Fitting an antibody to a helical face of FliT

A helical surface that mixes arginines and carboxylates with aliphatic side chains poses a double problem: a binder must cover the nonpolar patches without leaving nearby charges stranded. Such a surface was the site on the flagellar protein FliT from Paraburkholderia, and the binder was an antibody Fv. All structures and binding changes came from a computational model, and none was measured.

Target sequence (possibly a single domain): MNANAQMNQAQLVERVYAMTLEIEEAVQLSDWRRASRLTSERSPLLHSIAVGQEPASLELIRRIRALDIARLDAARTAQTELSQEYHAAVAGMNAARQYQSMARY

Starting Fv: VH: QVQLQQPGADLVRPGVSVKLSCKASGYTFTKHFMNWVKQRPGQGLEWIGMIDPENGYTRLSQKFKDKATLTVDKSSSTAYMQLSSPTSEDSAVYYCAREHLVTLNFDYWGQGTLVTVSA VL: DIVLTQSPASLTVSLGQRATISCRASKSLSDGFYNEMEWYQQKPGQPPKLLIYRVSNLESGIPARFSGSGSRTDFTLTINPVEADDVATYYCQQIYGSPYTFGGGTKLEIK

Computed backbone of the complex, before any changes:
Amino acid sequence: MNANAQMNQAQLVERVYAMTLEIEEAVQLSDWRRASRLTSERSPLLHSIAVGQEPASLELIRRIRALDIARLDAARTAQTELSQEYHAAVAGMNAARQYQSMARY
Amino acid sequence: QVQLQQPGADLVRPGVSVKLSCKASGYTFTKHFMNWVKQRPGQGLEWIGMIDPENGYTRLSQKFKDKATLTVDKSSSTAYMQLSSPTSEDSAVYYCAREHLVTLNFDYWGQGTLVTVSA
Amino acid sequence: DIVLTQSPASLTVSLGQRATISCRASKSLSDGFYNEMEWYQQKPGQPPKLLIYRVSNLESGIPARFSGSGSRTDFTLTINPVEADDVATYYCQQIYGSPYTFGGGTKLEIK
């Protein structure tokens, strides 16, 4: 168990939320490599969020969910456009696949 | 106590749109996505879609994109599903179901509304 | 769409025996950490009730005679021992991918 596994749940949720905002920024700038890397780094923390949470953490979890769903739709639209143009599709497609696997939060 | 209140039945004429309600109580309505599920008599369950009550954002199953419209009224803590141009294929029980914040499964369900589309 | 195939479609067991219900997914439900497979019980005239989430986690208030196992594409709900109150239809559900989908159901009866 690494040092990050000793974070309390509130700290963990805040860190996941902060990483989610960084992913949002990377996507808005079309920095798909950074978005993909951050999504991979966020994944184990996101999956460590326990069922029982205090109200402030639940608010952040709801926001993470809403942001992930919106980005999944945006990524699907970008993937379709890139496939039609046969350019830059790899970066967009990788980001969309990453978000689809993570959108369950 | 979390409750999702749905009317027990709604008799619908073909082609006349109907709007089904799901009134939430016992929790903060805008904190949880709301899902809608169809069940035809003696048959299985079909997911229709979900709505974020905070901002009205929806995601629908492709099968239902031209059939169902999901909305909310935050002031009354009520979710709605409108069925457009109902046919006999739309006769079913329709459930609303709340999404758990962390696990995302459907932890509370309404009792369902039996929609009957008369010929 | 991810197809969930339940088997058997119905089963009849004696009180006190074990009932085993299978759900197979058309693609893996694993995200590398856990599998997004849920089990619901539905009695006539009632909405579905959540029994088990993420394959094997028992929902609060559900008796320990219900258990779940499996991974990736193959999942099992076990009821042991079966009691009279367990007469119902059981559904698996995946929330791994959109659209969410349900299995076709397994009707449990007591002989």

Numbering ran sequentially along each chain and followed no antibody scheme. Binder residues carry VH or VL below, and unprefixed residues belong to FliT. The starting Fv was the first running best.

The first mutant was VH p.Tyr57Glu/p.Glu99Asp. VH Tyr57, in CDR-H2, had rested on Ile69, and VH Glu99, in CDR-H3, had paired with Arg65. When introduced into this binder, the substitutions were predicted to impair binding. VH Asp99 kept the salt bridge, but VH Glu57 found no lasting partner, probably because a carboxylate is poor cover for isoleucine.

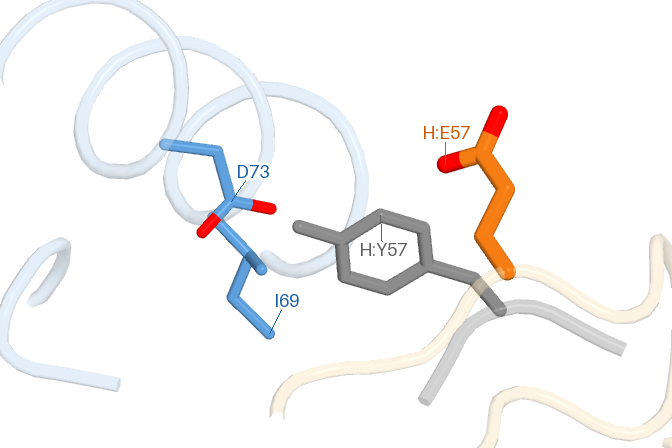
VH p.Tyr57Glu beside Ile69 and Asp73, with the old side chain gray, the new one orange and target residues blue. Here and below, any dashes link polar atoms that lie close in one sampled model; the discussion ignores those that don't recur across predictions.

VL p.Phe33Lys replaced a CDR-L1 ring that lay against Ser43, Pro44 and His47. With this change, binding was likely to be poorer. The lysine made no stable contact, and the Fv shifted, losing contacts with Arg104. A flexible cation apparently could not replace a flat nonpolar face.

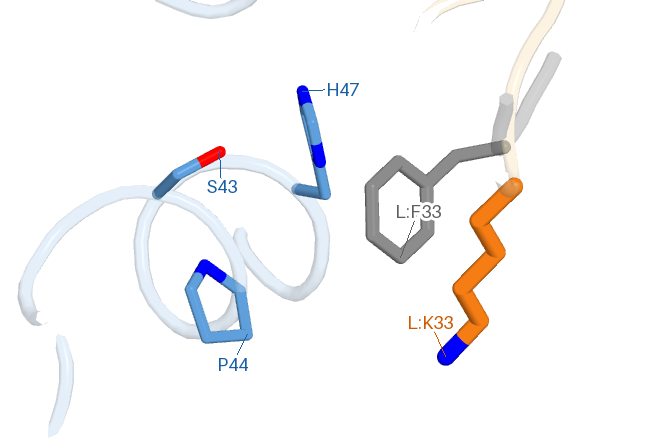
VL p.Phe33Lys with Ser43, Pro44 and His47.

VL p.Asp31Gln altered a CDR-L1 residue that pressed on and hydrogen-bonded to His47 and formed a salt bridge with Arg104. In our computational screen, it was predicted to weaken binding greatly. No reliable pose emerged, so the need for a short carboxylate here was only an inference.

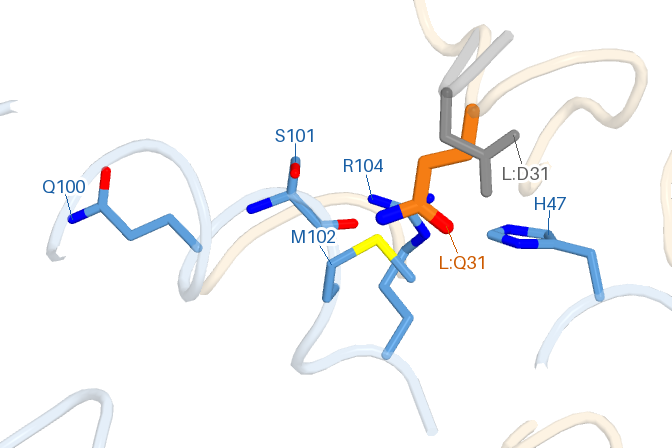
VL p.Asp31Gln laid onto the earlier pose, near His47 and Arg104.

In VH p.Lys31Arg/VL p.Tyr34Trp, the old CDR-H1 lysine had paired with Glu59, and the old CDR-L1 tyrosine had touched His47 and Tyr105. The pair yielded a binder predicted to grip more firmly, which became the running best. VH Arg31 kept the salt bridge and also lay against Arg62, while VL Trp34 covered His47. The broader side chains may have offset the Arg104 contacts lost as the pose moved, though neither could be credited alone.

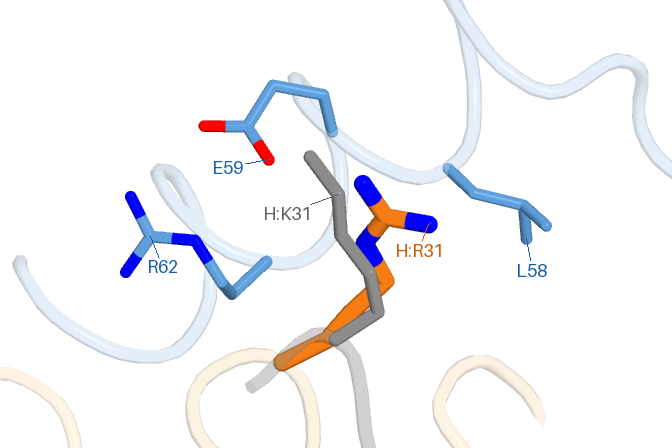
VH p.Lys31Arg with Leu58, Glu59 and Arg62.

Next came VH p.Leu104Val/VL p.Asp31Glu/p.Gly32Phe. The CDR-H3 leucine had touched Arg65, the aspartate had held His47, and the glycine had lacked a regular partner. The binder bearing all three was expected to engage less tightly than the running best. VH Val104 still met Arg65, VL Glu31 made a backbone hydrogen bond with Ser43, and VL Phe32 reached Ser40. However, VL Phe33 and VL Trp34 no longer stacked against His47, a plausible cost.

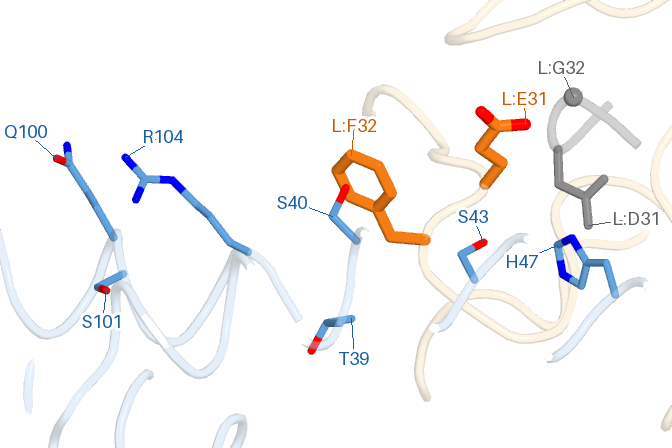
VL p.Asp31Glu/p.Gly32Phe with Ser40, Ser43 and His47.

VH p.Arg31Asp/VL p.Asp31Glu/p.Trp34Tyr changed the arginine on Glu59 and Arg62 and two partners of His47. Next to the running best, this variant was predicted to bind far worse. The Fv slid, VL Tyr34 moved to Leu46 and Asp68, and both new acids were largely idle. Loss of the His47 contacts and repulsion from Glu59 may both have contributed.

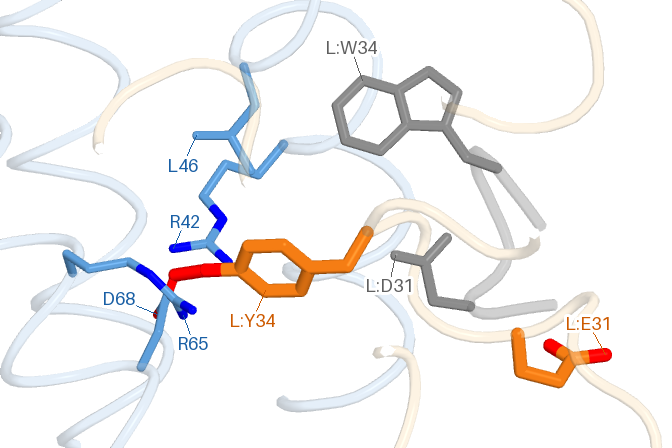
VL p.Trp34Tyr/p.Asp31Glu near Leu46 and Asp68, with the old binder laid onto the new pose.

VH p.Arg31His/VL p.Phe33Asp replaced the same arginine and the ring on Pro44 and His47. Once introduced, the pair impaired modelled binding. VH His31 touched Arg62 but not Glu59, VL Asp33 engaged nothing consistently, and VL Asp31 lost its hydrogen bond. Charge again seemed a poor substitute for the VL ring.

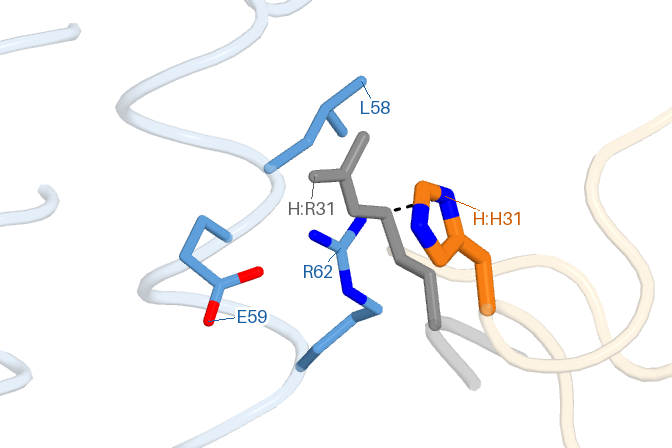
VH p.Arg31His with Leu58, Glu59 and Arg62.

VH p.Leu104Lys put a cation where leucine had leaned on Arg65. If this substitution was made, binding was likely to be better, and the mutant became the running best. The lysine still lay along Arg65 despite their like charges, and the shifted pose broke the salt bridge from VH Arg31 to Glu59. These contacts did not explain the gain.

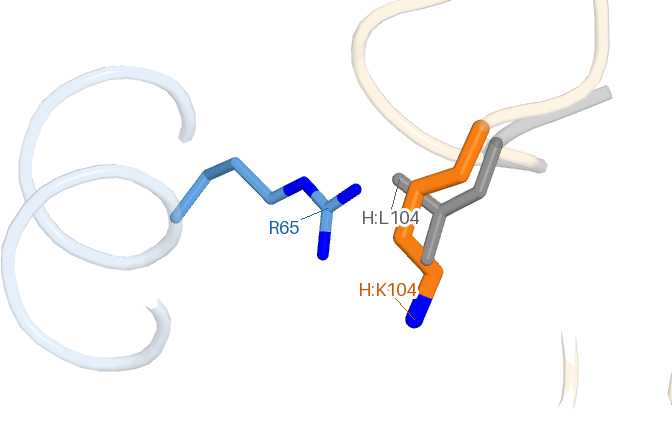
VH p.Leu104Lys beside Arg65.

VH p.Glu54Trp/VL p.Asp31His exchanged a CDR-H2 glutamate lying on Arg62 and the aspartate on His47. The screen predicted much weaker binding. The Fv docked differently, with VH Trp54 at Glu14, Ala56 and Leu60 and VL His31 grazing Asp73 and Thr77. Removing both acids may have undone the original alignment.

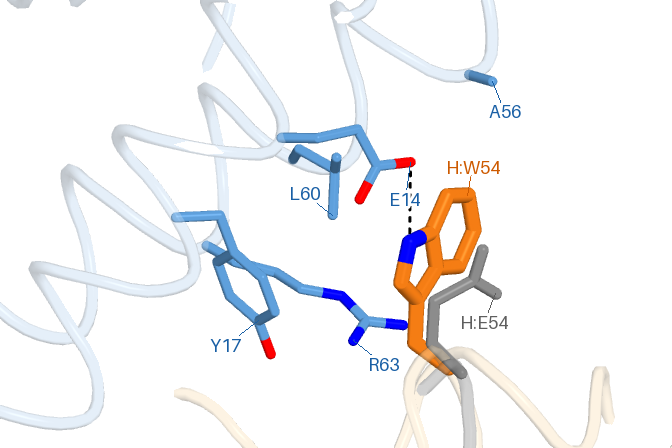
VH p.Glu54Trp near Glu14, Ala56 and Leu60, with the old binder laid onto the new pose.

VH p.Glu99Asp, now alone, shortened the acid paired with Arg65. It yielded a binder expected to grip about as firmly as the running best, and was not kept. The salt bridge survived, and new contacts nearby accompanied a lost hydrogen bond from VL Tyr100 to Arg65. Either acid seemed adequate, which pointed to VH Glu57 as the first mutant's liability, albeit in a different background.

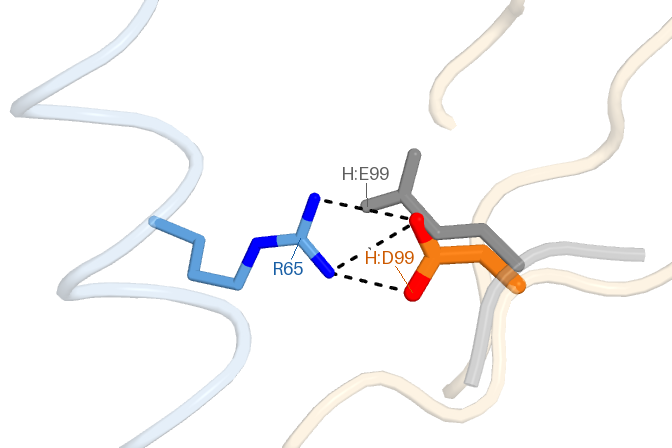
VH p.Glu99Asp beside Arg65.

In VH p.Met50Tyr/p.Tyr57Met/p.Leu101Trp, the CDR-H2 methionine had only brushed Arg65 and Ile69. The tyrosine had covered Ile69 and Ala70 and hydrogen-bonded to Asp73, while the CDR-H3 leucine had sat among Leu58, Ile61 and Arg62. The binder bearing these changes was predicted to engage far less tightly. Crowding by two new rings and loss of the tyrosine were possible causes, but the pose was too uncertain to tell.

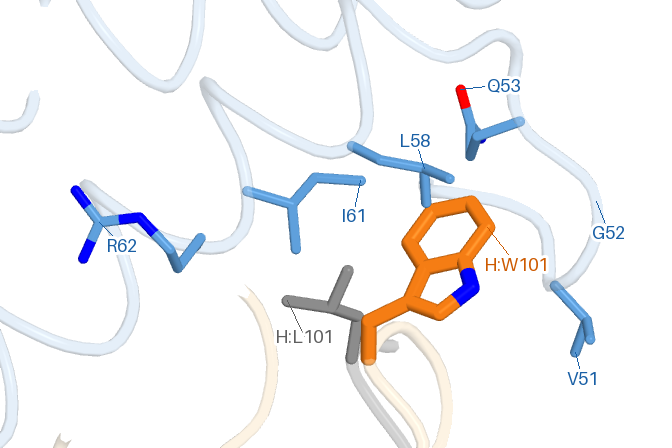
VH p.Leu101Trp laid onto the earlier pose, near Leu58, Ile61 and Arg62.

VH p.Arg31Ile/p.Leu101Ile/p.Thr103Leu changed that leucine, an arginine now only skimming Pro55, Leu58, Glu59 and Arg62, and a CDR-H3 threonine grazing Val51. Next to the running best, the variant bound better in the model and took its place. VH Ile31 settled on Leu58 and Glu59, and VH Leu103 on Val51. VH Ile101 met Ile61, Arg62 and Arg65, adding a backbone hydrogen bond with Arg65, while VH Val102 reached Ile61. Closer aliphatic packing was the likely shared benefit.

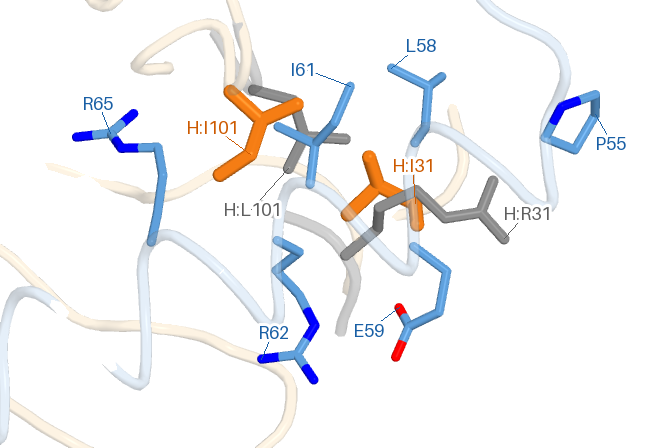
VH p.Leu101Ile/p.Arg31Ile with Leu58, Glu59, Ile61, Arg62 and Arg65.

VH p.Ile101His replaced the isoleucine against Ile61, Arg62 and Arg65. When introduced, it was predicted to impair binding. The histidine touched only Leu58, and the backbone hydrogen bond disappeared. A flat polar ring probably fitted this spot less well than a branched hydrocarbon.

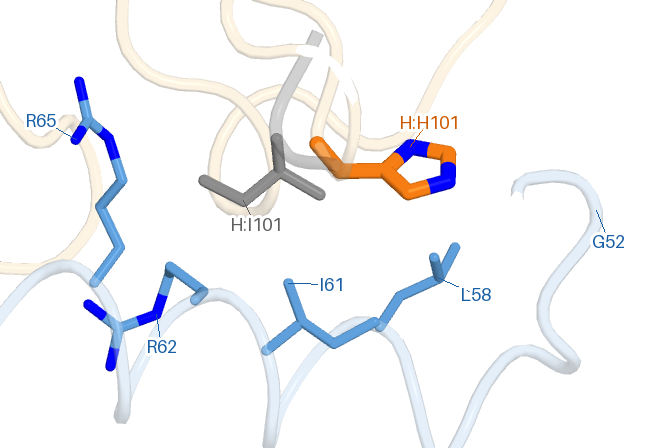
VH p.Ile101His with Leu58, Ile61, Arg62 and Arg65.

VH p.Val102Thr/p.Leu103Ile/VL p.Asp31Gly altered the valine on Val51 and Ile61, the leucine on Val51 and the aspartate on His47. With these changes, binding was likely to be far poorer. VH Ile103 kept Val51, but VH Thr102 moved to Ile49 and VL Gly31 scarcely reached Ser43. Losing the His47 hydrogen bond was a likely contributor, although it was not isolated.

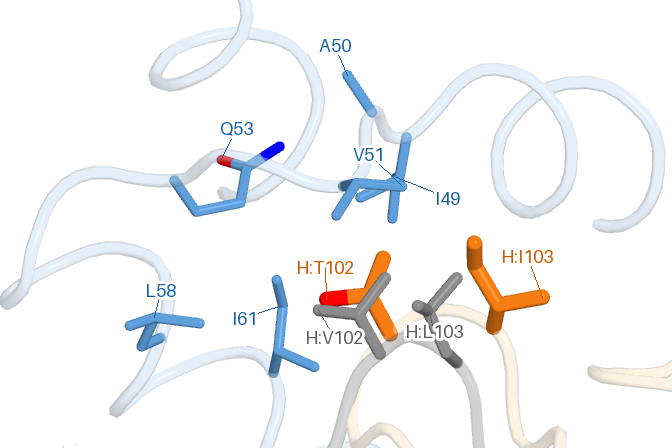
VH p.Val102Thr/p.Leu103Ile with Ile49, Val51 and Ile61.

VH p.Ile101Leu/p.Thr103 was the starting arrangement in CDR-H3, and VH p.Ile101Leu/p.Leu103Thr/VL p.Trp34Tyr restored it along with the CDR-L1 tyrosine, replacing partners of Ile61, Arg62, Arg65, Val51 and His47. The screen predicted weaker binding. VL Tyr34 still touched His47, but VH Leu101 traded Arg65 for Leu58 and VH Thr103 hardly reached Val51, suggesting looser CDR-H3 packing.

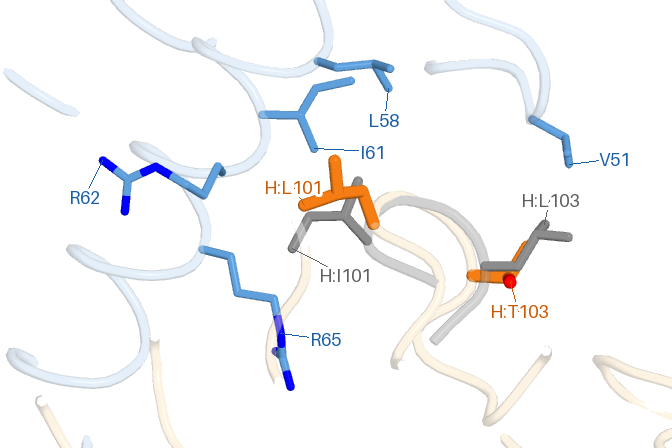
VH p.Ile101Leu/p.Leu103Thr with Val51, Leu58, Ile61 and Arg65.

VH p.Phe33Tyr/p.Leu103Tyr changed a CDR-H1 ring on Arg65 and Ile69 and the leucine on Val51. It yielded a binder predicted to grip far less firmly. Both tyrosines kept those partners, while VH Ile31 left Glu59 and VH Tyr57 left Ala70. Extra bulk or a buried hydroxyl might have been costly, but the contacts scarcely explained so large a drop.

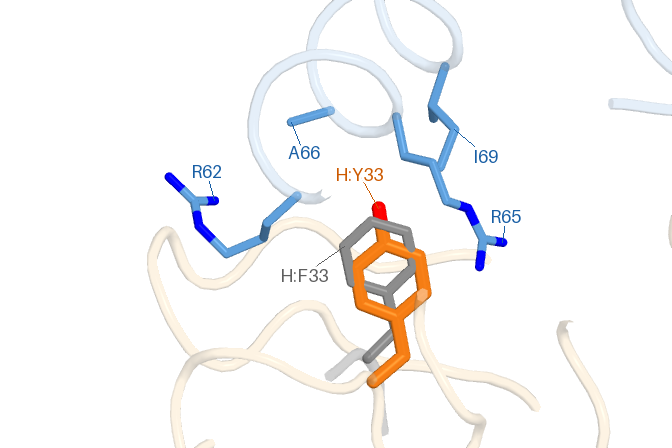
VH p.Phe33Tyr with Arg65 and Ile69.

The best design overall carried VH p.Lys31Ile/p.Leu101Ile/p.Thr103Leu/p.Leu104Lys/VL p.Tyr34Trp. It had a confidently modelled interface and was predicted to bind far better than the starting Fv.

Final Fv: VH: QVQLQQPGADLVRPGVSVKLSCKASGYTFTIHFMNWVKQRPGQGLEWIGMIDPENGYTRLSQKFKDKATLTVDKSSSTAYMQLSSPTSEDSAVYYCAREHIVLKNFDYWGQGTLVTVSA VL: DIVLTQSPASLTVSLGQRATISCRASKSLSDGFWNEMEWYQQKPGQPPKLLIYRVSNLESGIPARFSGSGSRTDFTLTINPVEADDVATYYCQQIYGSPYTFGGGTKLEIK

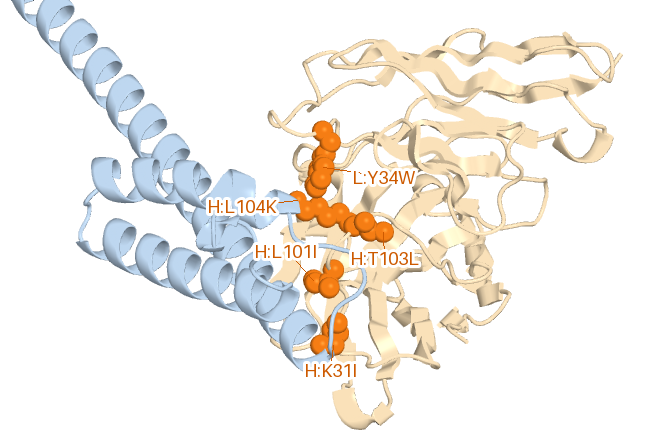
The final complex, with FliT pale blue, the Fv pale orange and side chains differing from the start as orange spheres.

The predictions favored aliphatic side chains at VH 31 and VH 101 to 103 over Val51, Leu58 and Ile61, with VH Phe33 and VH Tyr57 covering Ile69. Around these lay complementary charges: VH Asp52 for Arg62, VH Arg59 for Asp73, and either acid at VH 99 for Arg65. Lysine was preferred at VH 104, for unclear reasons. At His47, the model favored the short VL Asp31 together with the rings of VL Phe33 and VL Trp34, although several of these preferences rested on combined substitutions. It disfavored every mutant that replaced VL Asp31, put a charge at VL 33, removed VH Tyr57, or placed a ring at VH 101 or VH 103.